Q: The target is an HTH merR-type domain-containing protein from Pseudomonadota.

Target sequence: MPKIVDGKEFYLAHEVAKVAGISKQTLLRWITEKRVKDAAKRDRNGWRLFTEPEVEAISRFAQDGA

Starting antibody Fv, numbered sequentially along each chain: VH: QVQLQESGPGLVKPSETLSLTCTVSGGSLSSRLRFWGWIRQPPGKGLEWIGSIRPSGSTNYNPSLKSRVTISVDTSKNQFSLKMNSMTAADTAVYYCARGDLGRDTDTRRLYMMGSNYWGQGTLVTVSS VL: QSALTQPPSVSGAPGQRVAISCTGSSADVRALSEIHWYQQLPRTAPKLLIYGNSYRASGVPDRFSGSQSGTSASLVITGLQPEDEADYFCQSFDIKTNRAVFGTGTKVTVL

A: Structures and effects on binding are all model predictions, untested by any assay.

Q: What does heavy-chain R104->Y / light-chain Y51->K do?

A: The modelled interaction gets much weaker. In CDR-H3, R104 pairs backbones with target K18, rests against G21 and hydrogen-bonds to Q63. Framework Y51 lies against target M1 and hydrogen-bonds to E15. The variant has no reliable pose, and either edit could be responsible.

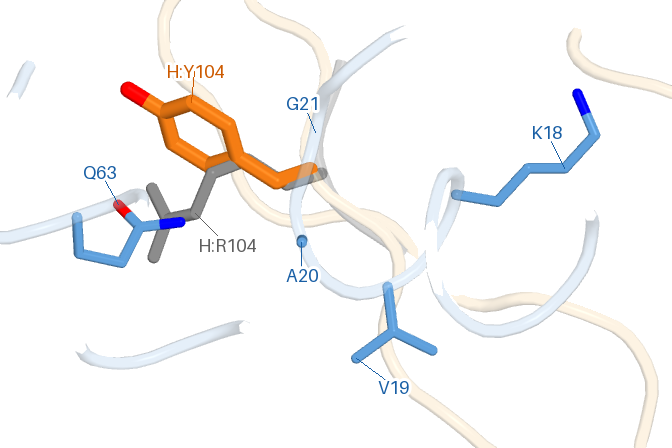
Heavy-chain R104->Y near target K18, G21 and Q63, with the old side chain gray, the new one orange and target residues blue. Only one of the repeated predictions is pictured each time, with dashes for its possible hydrogen bonds; the text follows the consensus of the predictions, so the two can differ.

Q: And heavy-chain R104->G / light-chain Y55->L?

A: This is expected to be a much weaker binder, again with an uncertain pose. Glycine removes the side chain reaching target Q63, and leucine replaces the CDR-L2 ring against target H14. Both variants lose R104, suggesting it matters, though neither isolates it.

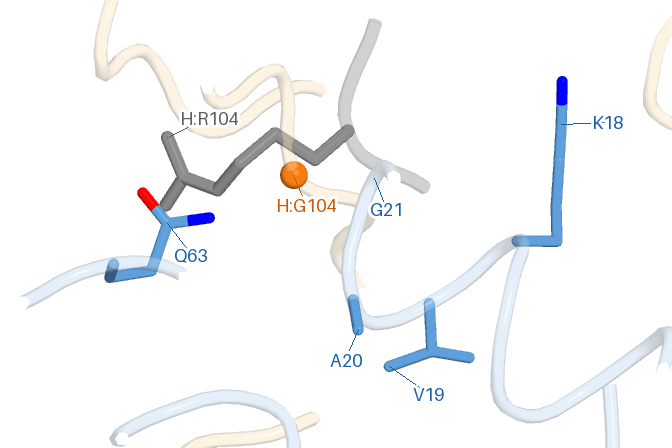
Heavy-chain R104->G near target K18, G21 and Q63.

Q: What about heavy-chain S31->D / L33->Q in CDR-H1?

A: The modelled interaction weakens. S31 hydrogen-bonds to target E52, whereas aspartate puts a negative charge beside it. L33 fits against target E52, V55 and E56, while the more polar glutamine meets V19 and V55. Either repulsion or altered packing could contribute.

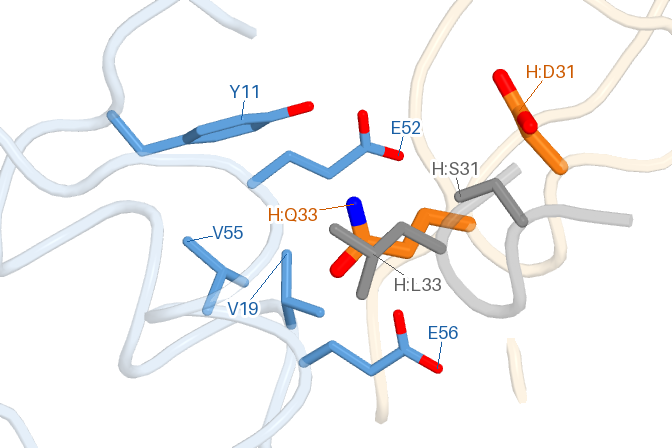
Heavy-chain S31->D / L33->Q near target V19, E52, V55 and E56.

Q: How does heavy-chain G103->Q / G115->D in CDR-H3 fare?

A: It is expected to be a weaker binder. Q103 presses against target K18, which glycine only grazes, and position 115 stays marginal to target M1. Heavy-chain M114 loses its contact with K18, and Y118 its hydrogen bond to target E9, so the loop may be disturbed.

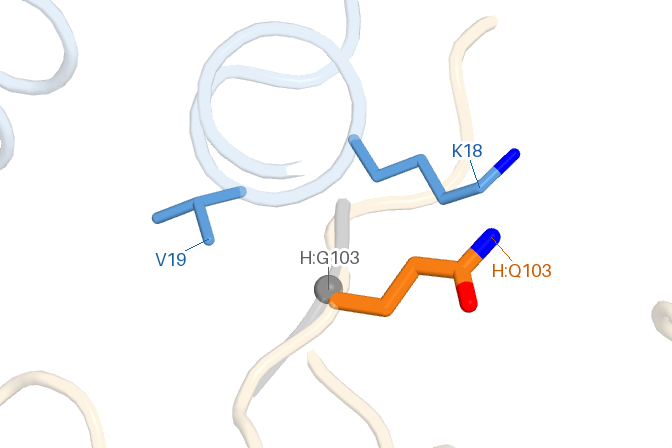
Heavy-chain G103->Q near target K18 and V19.

Q: And heavy-chain T106->I?

A: The modelled interaction gets stronger, and this becomes the template. In CDR-H3, threonine's hydrogen bond to the backbone of target G21 gives way to isoleucine nestling against G21 and I22. Nonpolar contact appears to be worth more here.

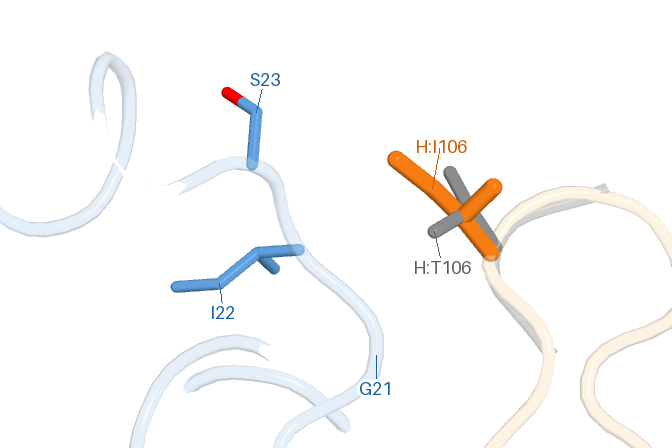
Heavy-chain T106->I near target G21, I22 and S23.

Q: What follows from heavy-chain S31->A / light-chain Y51->T?

A: A weaker binder is expected. Alanine lacks the hydroxyl that bonds to target E52. Threonine, much shorter than tyrosine, gives up target E15 and scarcely reaches M1. Light-chain A57 gains contact with M1, apparently without compensating.

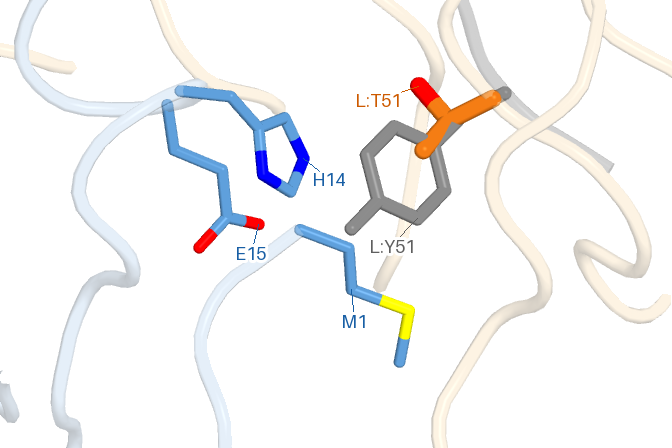
Light-chain Y51->T near target M1, H14 and E15.

Q: What about heavy-chain I106->G / S116->G?

A: The modelled interaction becomes much weaker, with no dependable pose. The side chain covering target G21 and I22 is gone, while S116 only brushes target M1 in the template. Two extra glycines may also loosen CDR-H3.

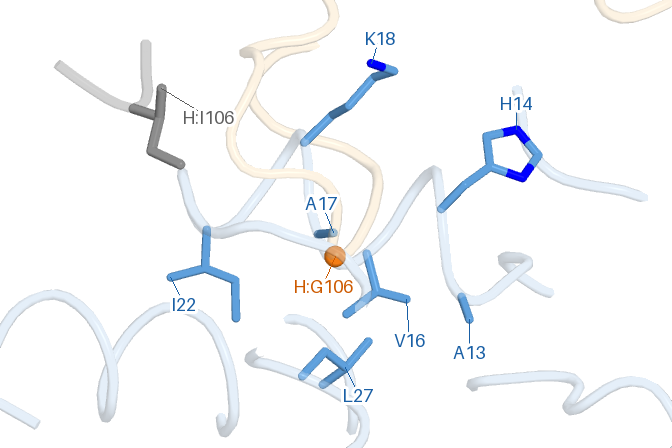
Heavy-chain I106->G, laid onto the template's pose, near target A17, K18 and I22.

Q: And heavy-chain R109->G?

A: It is expected to be a weaker binder. This CDR-H3 arginine lies against target G21 and hydrogen-bonds to the backbone of A20 and G21. Glycine keeps no lasting contact, which probably explains the loss.

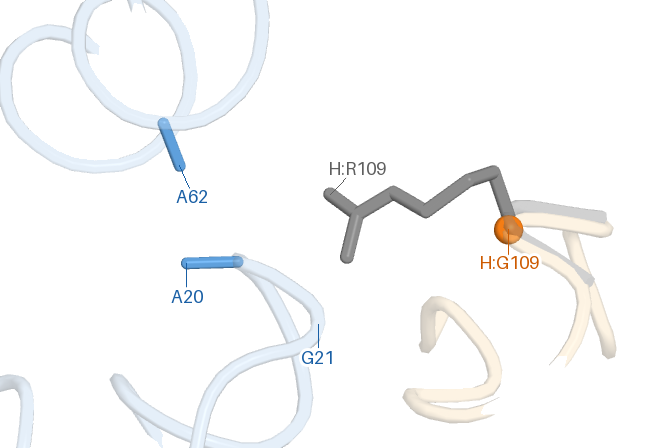
Heavy-chain R109->G near target A20, G21 and A62.

Q: What does heavy-chain D101->L / N117->E do in CDR-H3?

A: The modelled interaction strengthens, making this the template. D101 has little target contact by now, whereas leucine settles against target Y11 and V19, a plausible hydrophobic fit. E117 keeps asparagine's contact with target M1 and adds P2, though it sits near the like-charged E9. The edits' shares cannot be separated.

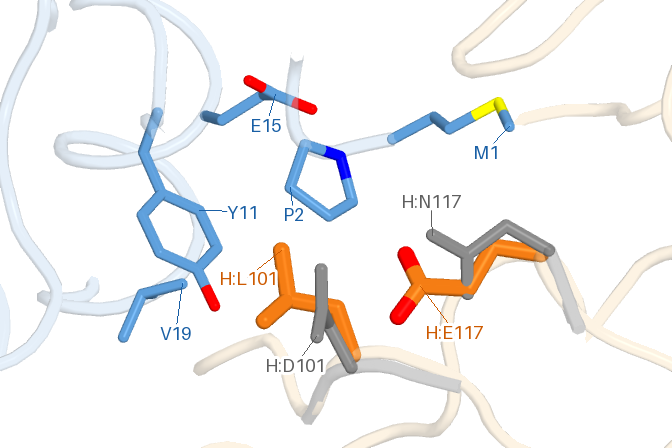
Heavy-chain D101->L / N117->E near target M1, P2, Y11 and V19.

Q: How about heavy-chain G103->V?

A: The modelled interaction is about unchanged, so the template stays. Valine rests on target K18 and V19, which glycine hardly reaches, but the added contact brings no evident benefit.

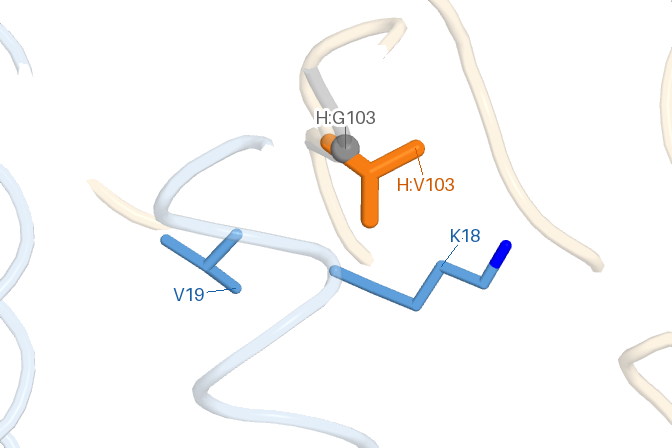
Heavy-chain G103->V near target K18 and V19.

Q: And heavy-chain R109->Q / Y118->L?

A: Binding is expected to stay about the same, and neither edit is kept. Glutamine loses the bond to target A20 but retains one to the G21 backbone, so a neutral donor may suffice. Y118 now only skims target I4 and E9, leaving little for leucine to lose.

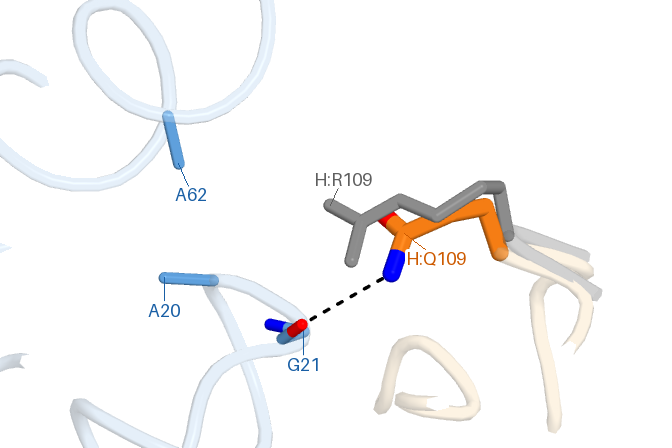
Heavy-chain R109->Q near target A20, G21 and A62.

Q: What about heavy-chain R109->P / Y118->W?

A: The modelled interaction gets weaker. Tryptophan gains contact with target I4 and a hydrogen bond to E9, but proline cannot donate hydrogen bonds and loses hold of target A20 and G21. Together with the glycine and glutamine variants, this suggests position 109 needs a donor.

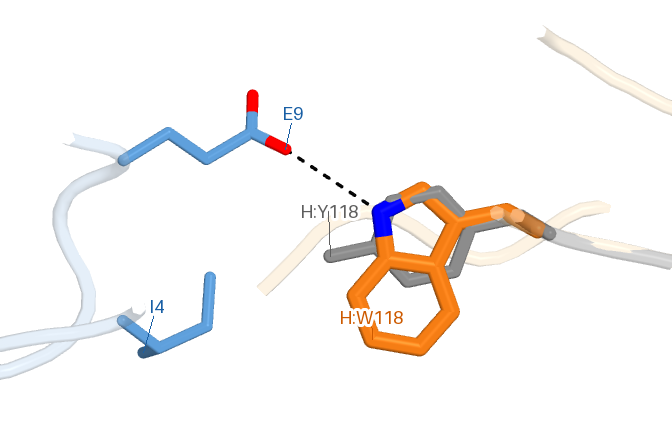
Heavy-chain Y118->W near target I4 and E9.

Q: And heavy-chain Y118->K alone?

A: The modelled interaction hardly changes, and the template stands. Lysine forms no stable contact, even with target E9 nearby, and the tyrosine it replaces is only peripheral.

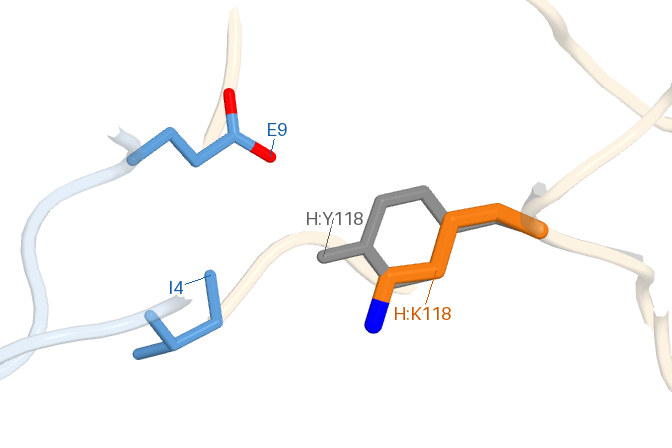
Heavy-chain Y118->K near target I4 and E9.

Q: What comes of heavy-chain G115->E / light-chain A100->I?

A: This is expected to be a stronger binder and becomes the template. Where glycine has no steady contact, E115 hydrogen-bonds to the backbone of target M1, despite the nearby negative charge of E15. Heavy-chain R34 gains packing and E117 a hydrogen bond with target Y11, while Y118 meets M1. Position 100, in CDR-L3, has no lasting target contact either way, but an indirect contribution is possible.

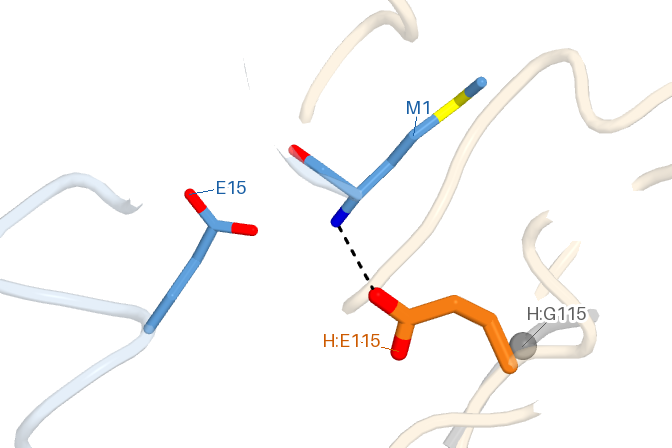
Heavy-chain G115->E near target M1 and E15.

Q: How does heavy-chain G103->F / light-chain S58->Y fare?

A: The modelled interaction is much weaker. The new rings lean on target K18 and K3 respectively, where the original residues barely reach. However, heavy-chain M114 loses K18, and R34's packing and E117's bond with target Y11 disappear. The added bulk may displace better contacts.

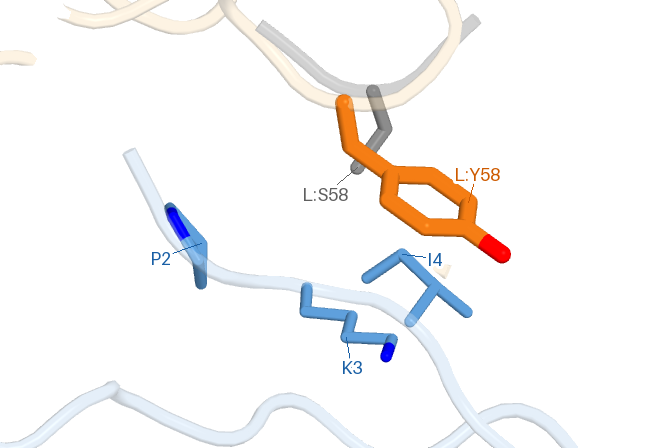
Light-chain S58->Y near target P2, K3 and I4.

Q: And heavy-chain E117->M?

A: A weaker binder is expected. Methionine still covers target M1 and P2 but loses the hydrogen bond to Y11. Heavy-chain R34 also loses its packing on Y11, and Y118 leaves M1 and P2. Glutamate's polar tip seems to organize this patch.

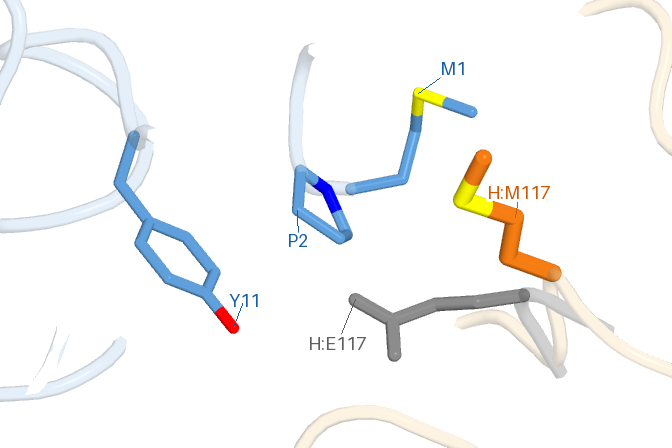
Heavy-chain E117->M near target M1, P2 and Y11.

Q: Which design is best overall?

A: The template carrying heavy-chain D101->L / T106->I / G115->E / N117->E and light-chain A100->I. It is expected to be a much stronger binder than the start, and its predicted interface is confident.

Final sequence: VH: QVQLQESGPGLVKPSETLSLTCTVSGGSLSSRLRFWGWIRQPPGKGLEWIGSIRPSGSTNYNPSLKSRVTISVDTSKNQFSLKMNSMTAADTAVYYCARGLLGRDIDTRRLYMMESEYWGQGTLVTVSS VL: QSALTQPPSVSGAPGQRVAISCTGSSADVRALSEIHWYQQLPRTAPKLLIYGNSYRASGVPDRFSGSQSGTSASLVITGLQPEDEADYFCQSFDIKTNRIVFGTGTKVTVL

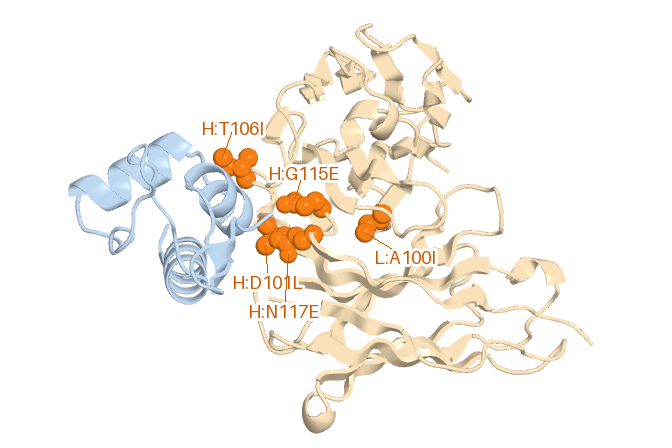
The final complex, with the target pale blue, the binder pale orange and side chains differing from the start as orange spheres.

Q: What does this target want from a binder?

A: The predictions favor a heavy chain with nonpolar side chains at 106, against target G21 and I22, and probably at 101, against Y11 and V19. They favor a hydrogen-bond donor at 109 for the G21 backbone, glutamate at 117 for Y11, and probably glutamate at 115 for M1.

Heavy-chain S31, L33 and R104 and light-chain Y51 and Y55 look worth keeping, though they are only changed in paired edits. Salt bridges from heavy-chain R34 to target E9 and E52, heavy-chain R99 to E9, and light-chain E34 to K18 also carry the modelled interface, but are never varied.

On the heavy chain, the predictions disfavor glycine or proline at 109 and methionine at 117. Less certainly, they argue against glycine at 104 or 106, large side chains at 103 and a negative charge facing target E52.